The target is a DUF4249 family protein from Flavobacteriales, possibly just one domain of it. Its site combines several strands with neighbouring loops and a short helical stretch, and the binder is a 122-residue nanobody. All structures and outcomes here are model predictions, not experimental results.

Target: MNCNYIKNITTLGLALGVFTLTSCEPDDICLAEEAPFVTLKMYYPNSDTDLEDTIFYKAYVNDTLLIESGSNEKDLTVLNLPILTTENRTIKYILEQGSTYKTKFINGNDTVVTTHQAPQDIIYVNYQIDNKYNSKACGFGVFFKDATFTTSNNWIQNLEIVNTTIDDATSTNLNIFAEPRSY

Starting nanobody: QVQLVESGGGSVQPGESLRLSCQASGRSSIFLLMAWYRQAPGKQRELVARIVVFNPPRYGDSAWGRFTISRDNTRNTVYLQMTSLNVEDTAVYYCNGFTGSGSKKDPSPYYWGRGTQVTVSS

Numbering is sequential along each chain, not by an antibody scheme. Every change is in the binder, and each variant is compared with the parent, the best design so far.

## Variant 1: positions 54 and 98

After F to L at position 54 and F to M at position 98, predicted binding deteriorates. In CDR2, L54 keeps target L66, I67 and L84 but loses P82. In CDR3, M98 keeps target F37 and A169 but loses A32 and N80. Binder K104 also loses its salt bridge to target E52. Either change could be responsible.

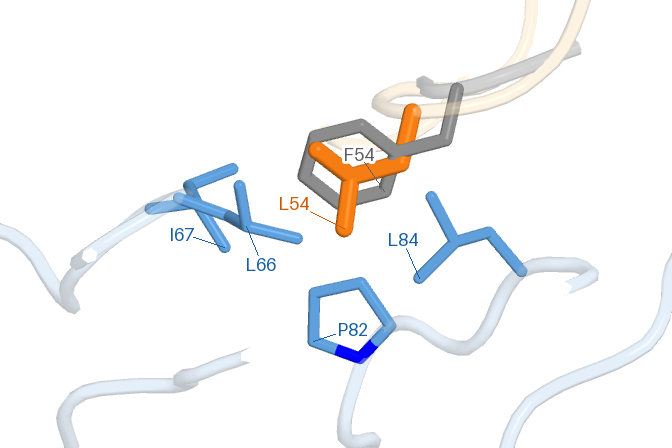
F to L at position 54 beside target L66, I67, P82 and L84, with the old side chain gray, the new one orange and the target blue. Only one of the repeated predictions is pictured each time, with dashes for its possible hydrogen bonds; some don't hold up in repeat predictions, and the text doesn't count them.

## Variant 2: positions 98 and 110

Given F to I at position 98 and Y to F at position 110, predicted binding drops sharply, and no reliable complex emerges. Isoleucine removes the ring lying against target F37, while phenylalanine removes a hydroxyl that could hydrogen-bond to target E33. Both losses may matter.

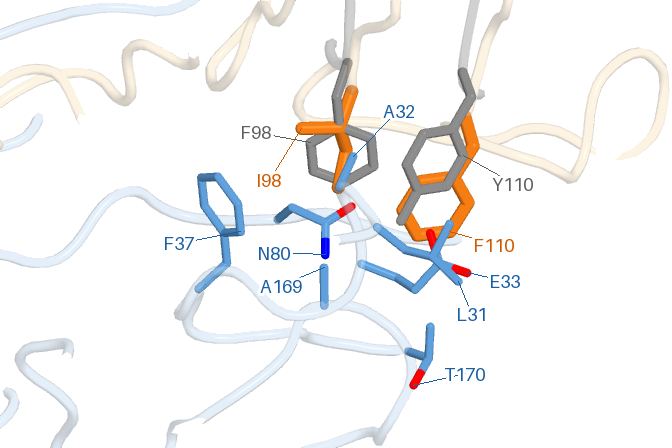
F to I at position 98 and Y to F at position 110, near target A32, E33, F37 and N80.

## Variant 3: positions 32 and 102

Changing L to A at position 32 and G to R at position 102 severely compromises predicted affinity, leaving the placement uncertain. Alanine probably cannot replace CDR1's leucine against target F37, N80 and P82. Arginine may crowd the spot where the binder's backbone pairs with target T77 and V78.

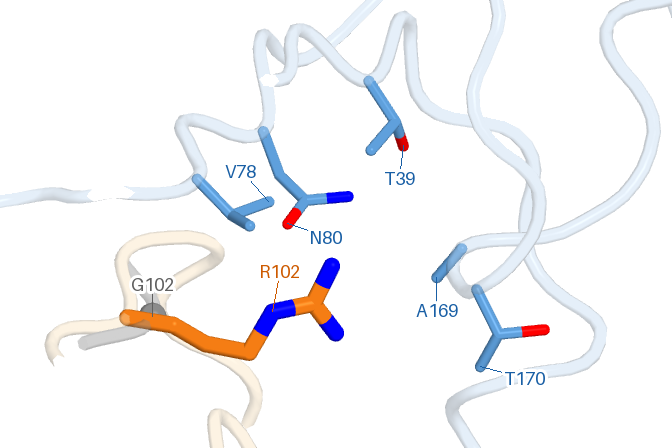
G to R at position 102, near target T39, V78 and N80.

## Variant 4: positions 33 and 101

Carrying L to W at position 33 and S to W at position 101, the binder is predicted to bind less well than the parent. W33 touches only target A32, as leucine did. W101 rests on target E73 and L76 but loses serine's hydrogen bond to E73. The added bulk finds no new partners.

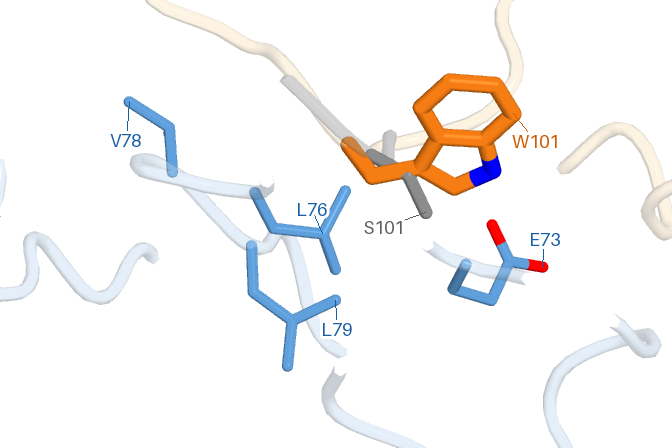
S to W at position 101, near target E73, L76 and V78.

## Variant 5: positions 32 and 98

With L to I at position 32 and F to W at position 98, the modelled interface binds about the same. I32 gives up target N80 and W98 gives up target A32, but both retain target F37. Neighbouring binder residues add contacts, including a hydrogen bond from Y37 to the target's A32 backbone. Similar chemistry seems tolerated, and the parent stays.

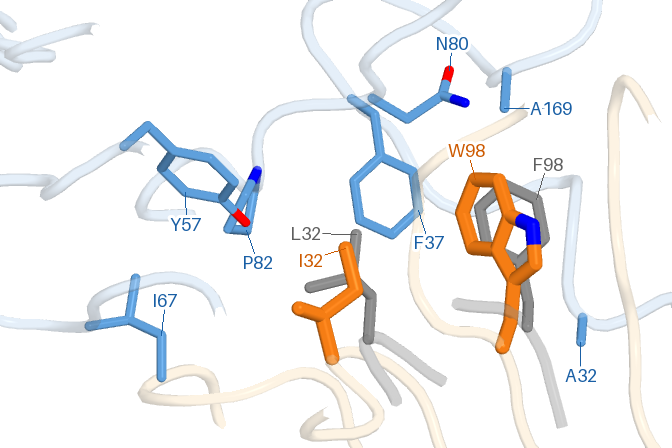
L to I at position 32 and F to W at position 98, near target F37, N80, P82 and A169.

## Variant 6: positions 32 and 54

After L to M at position 32 and F to T at position 54, predicted binding deteriorates badly, with no dependable binding geometry. Methionine puts a more flexible chain against target F37. Threonine is small and polar, plausibly a poor cover for the greasy patch of target L66, I67, P82 and L84.

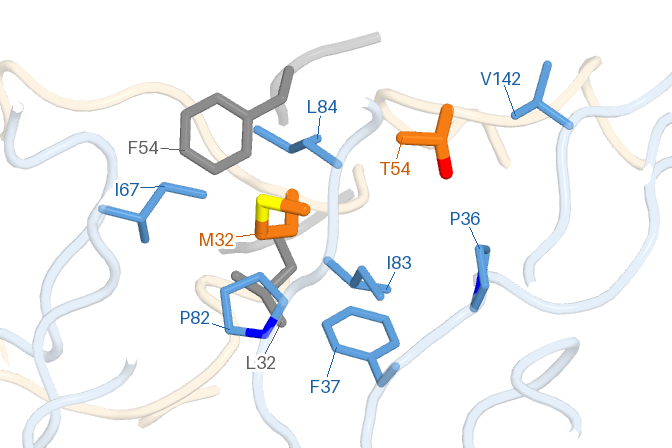
L to M at position 32 and F to T at position 54, near target F37, I67, P82 and L84.

## Variant 7: positions 98 and 103

Given F to M at position 98 and S to N at position 103, predicted binding drops. Position 103 only grazes the target either way. M98 again loses target A32 and N80, and the binder's K104 salt bridge again disappears. The repetition casts suspicion on methionine, without isolating it.

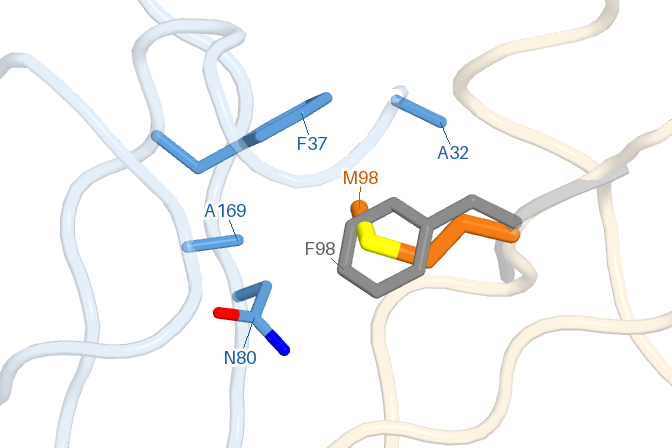
F to M at position 98, near target A32, F37, N80 and A169.

## Variant 8: positions 100 and 110

Changing G to H at position 100 and Y to V at position 110 heavily compromises predicted affinity. H100 keeps backbone pairing with target N80 and reaches target Y57, S69 and E73. V110, however, only brushes target E33, losing tyrosine's packing and hydrogen bonds on the helix. The new contacts apparently cannot compensate.

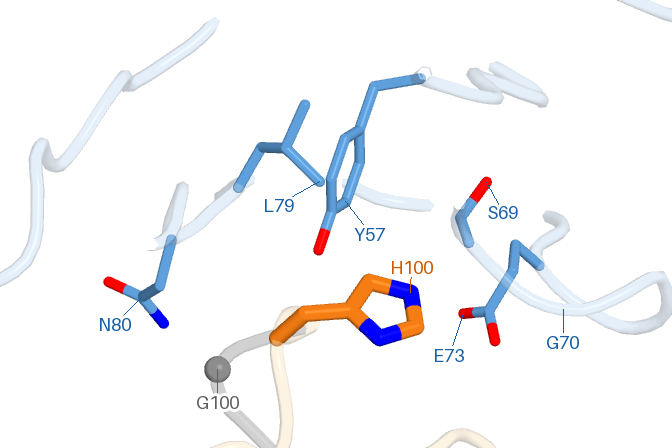
G to H at position 100, near target Y57, S69, E73 and N80.

## Variant 9: positions 101 and 110

Carrying S to P at position 101 and Y to W at position 110, the binder is greatly impaired in predicted binding. Both residues still pack, but their hydrogen bonds to target E73 and E33 vanish. Binder G100 also loses its backbone pairing with target N80, perhaps because the adjacent proline distorts the loop.

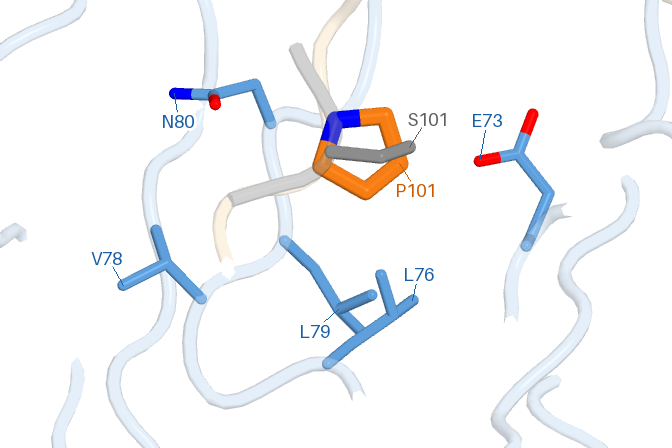
S to P at position 101, near target E73, L76 and N80.

## Variant 10: positions 27 and 100

With R to N at position 27 and G to H at position 100, the modelled interface binds worse. Position 27 loses only a glancing touch on target N72. H100 keeps the target N80 pairing and hydrogen-bonds to target Y57, but binder V53 leaves target P82, as in variant 8. Histidine may be nudging CDR2 aside.

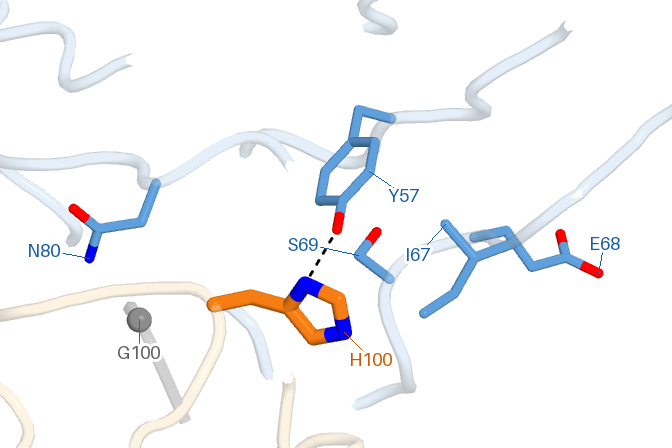
G to H at position 100, near target Y57, I67 and N80.

## Variant 11: positions 52 and 100

After V to M at position 52 and G to V at position 100, predicted binding deteriorates steeply, and the complex cannot be modelled with confidence. Methionine lengthens a side chain already touching target F37. Valine adds branching where glycine's backbone meets target N80. Either could cause crowding.

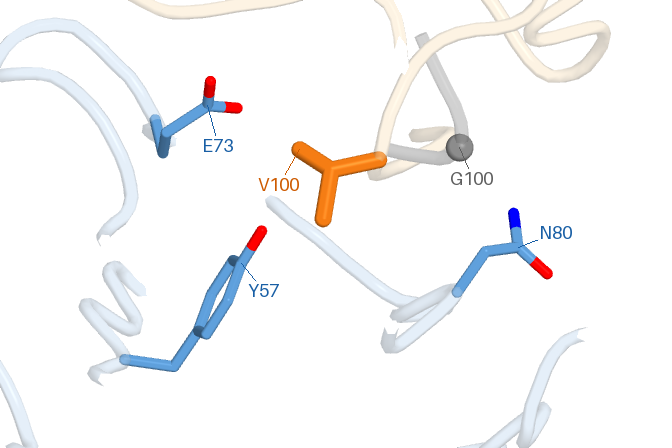
G to V at position 100, near target Y57, E73 and N80.

## Variant 12: positions 100 and 104

Given G to Q at position 100 and K to Y at position 104, predicted binding drops a long way, with no trustworthy placement. Tyrosine cannot reproduce lysine's salt bridge to target E52, and glutamine needs room beside target N80 that glycine does not.

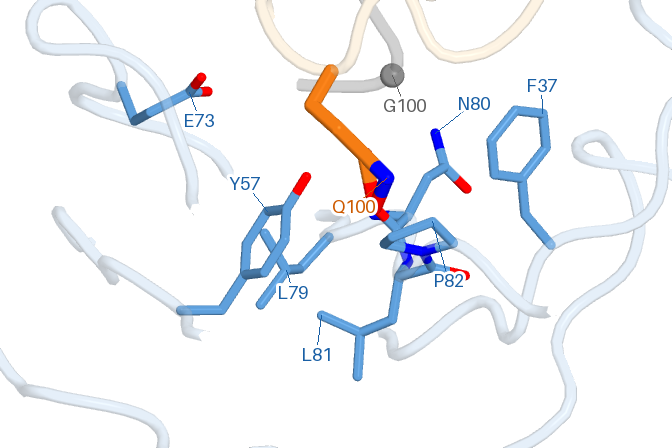
G to Q at position 100, near target Y57, L79 and N80.

## Variant 13: positions 54 and 55

Changing F to L at position 54 and N to Q at position 55 boosts predicted affinity. This time L54 retains target L66, I67, P82 and L84. The longer Q55 hydrogen-bonds to the backbone of target I83, which asparagine scarcely reached in the parent. Binder S101 loses its bond to target E73, but the pair wins overall and becomes the new parent. Leucine at 54 also appears in variant 1, so its effect seems to depend on its company.

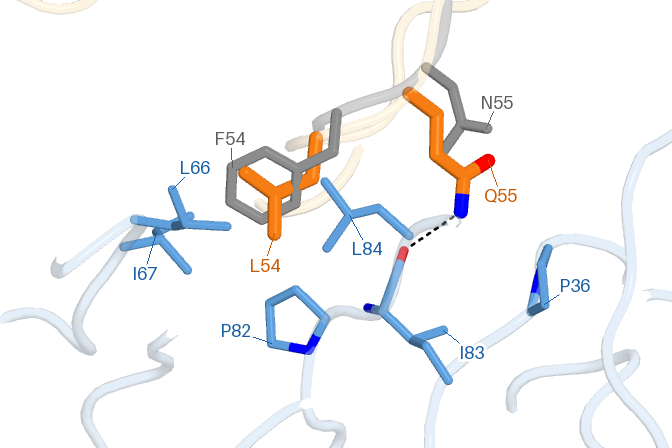
F to L at position 54 and N to Q at position 55, near target L66, P82, I83 and L84.

## Variant 14: positions 53 and 54

Carrying V to Y at position 53 and L to Q at position 54, the binder is predicted to bind far worse than the parent, and its position becomes uncertain. Tyrosine may be too large for valine's place against target I67 and P82. Glutamine, like threonine earlier, brings polarity to a hydrophobic patch.

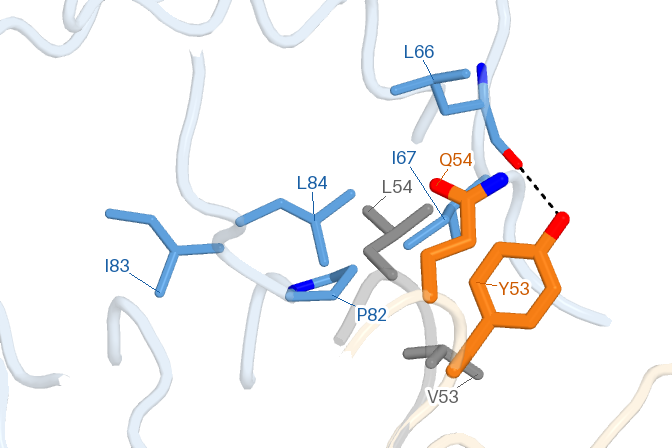
V to Y at position 53 and L to Q at position 54, near target L66, I67, P82 and L84.

## Variant 15: positions 54 and 98

With L to F at position 54 and F to V at position 98, the modelled interface binds much worse. The restored F54 misses target I67, and binder Q55 loses its bond to target I83. V98 hardly reaches target F37 and N80. Since the starting design accommodates F54, the shrunken 98 is the likelier main cause.

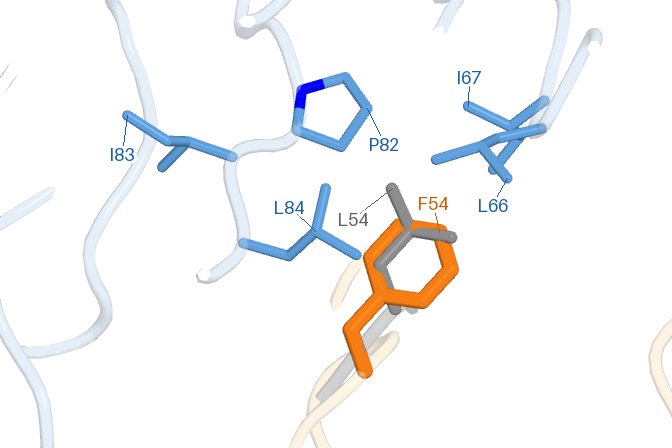
L to F at position 54, near target L66, I67, P82 and L84.

## Variant 16: positions 101 and 102

After S to V at position 101 and G to S at position 102, predicted binding improves. V101 packs against target E73 as well as L76, though this position's backbone bond to target N80 goes. S102 preserves the pairing with target T77 and V78, adds another hydrogen bond to T77 and contacts V78. Modest side chains seem to fill space without upsetting the pairing. Both changes pass into the new parent.

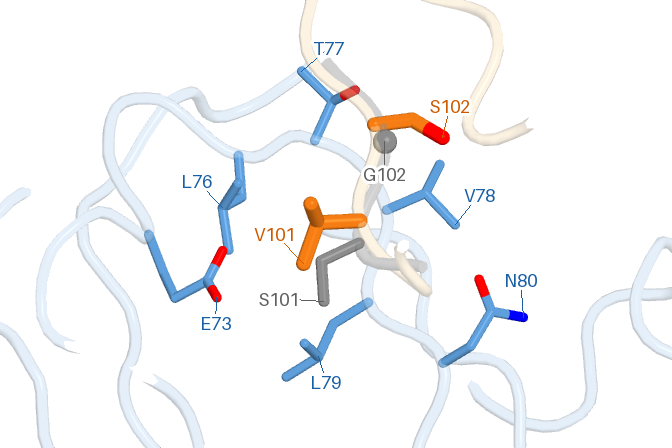
S to V at position 101 and G to S at position 102, near target E73, L76, T77 and V78.

## Variant 17: positions 100 and 110

Given G to Y at position 100 and Y to A at position 110, predicted binding drops heavily, and no convincing complex forms in the model. Tyrosine may obstruct the backbone's approach to target N80, while alanine removes the ring resting on target A32 and E33.

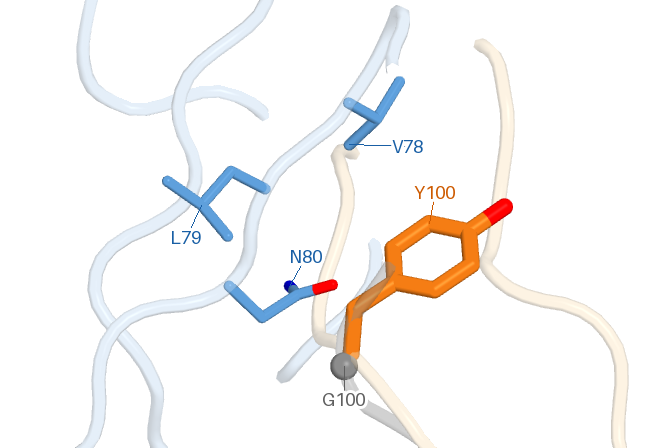
G to Y at position 100, with the variant laid onto the parent's pose near target V78, L79 and N80.

## What this target wants

The best design is variant 16, carrying L54, Q55, V101 and S102. Its interface is confidently modelled, and its predicted binding is far better than the starting design's.

Final nanobody: QVQLVESGGGSVQPGESLRLSCQASGRSSIFLLMAWYRQAPGKQRELVARIVVLQPPRYGDSAWGRFTISRDNTRNTVYLQMTSLNVEDTAVYYCNGFTGVSSKKDPSPYYWGRGTQVTVSS

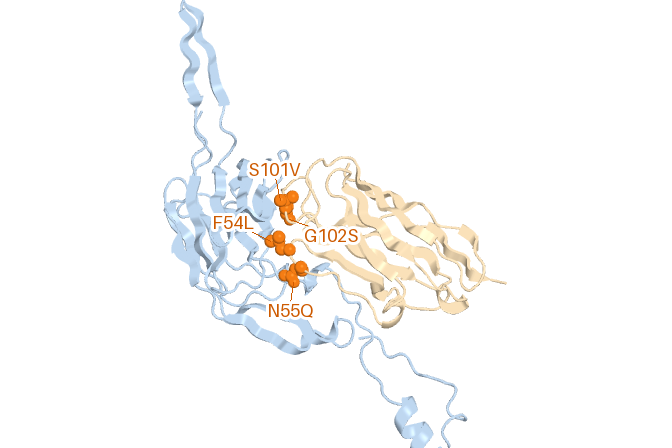
The whole final complex, with the target pale blue, the binder pale orange and the changed side chains as orange spheres.

Changes always come in pairs here, so single-position preferences are inferences. The predictions favor a CDR3 whose backbone pairs with target T77, V78 and N80, using glycine at 100 and compact residues such as valine at 101 and serine at 102. They also favor an aromatic ring at 98 and leucine or isoleucine at 32 against target F37, tyrosine at 110 on the helix, and lysine at 104 opposite target E52. In CDR2, they favor valines at 52 and 53, leucine at 54 on the hydrophobic patch around target P82, and glutamine at 55 to reach the target's I83 backbone.

The predictions argue against any tested replacement at 100 or 110, non-aromatic residues at 98, polar residues at 54, proline at 101, and bulky side chains at 101 or 102.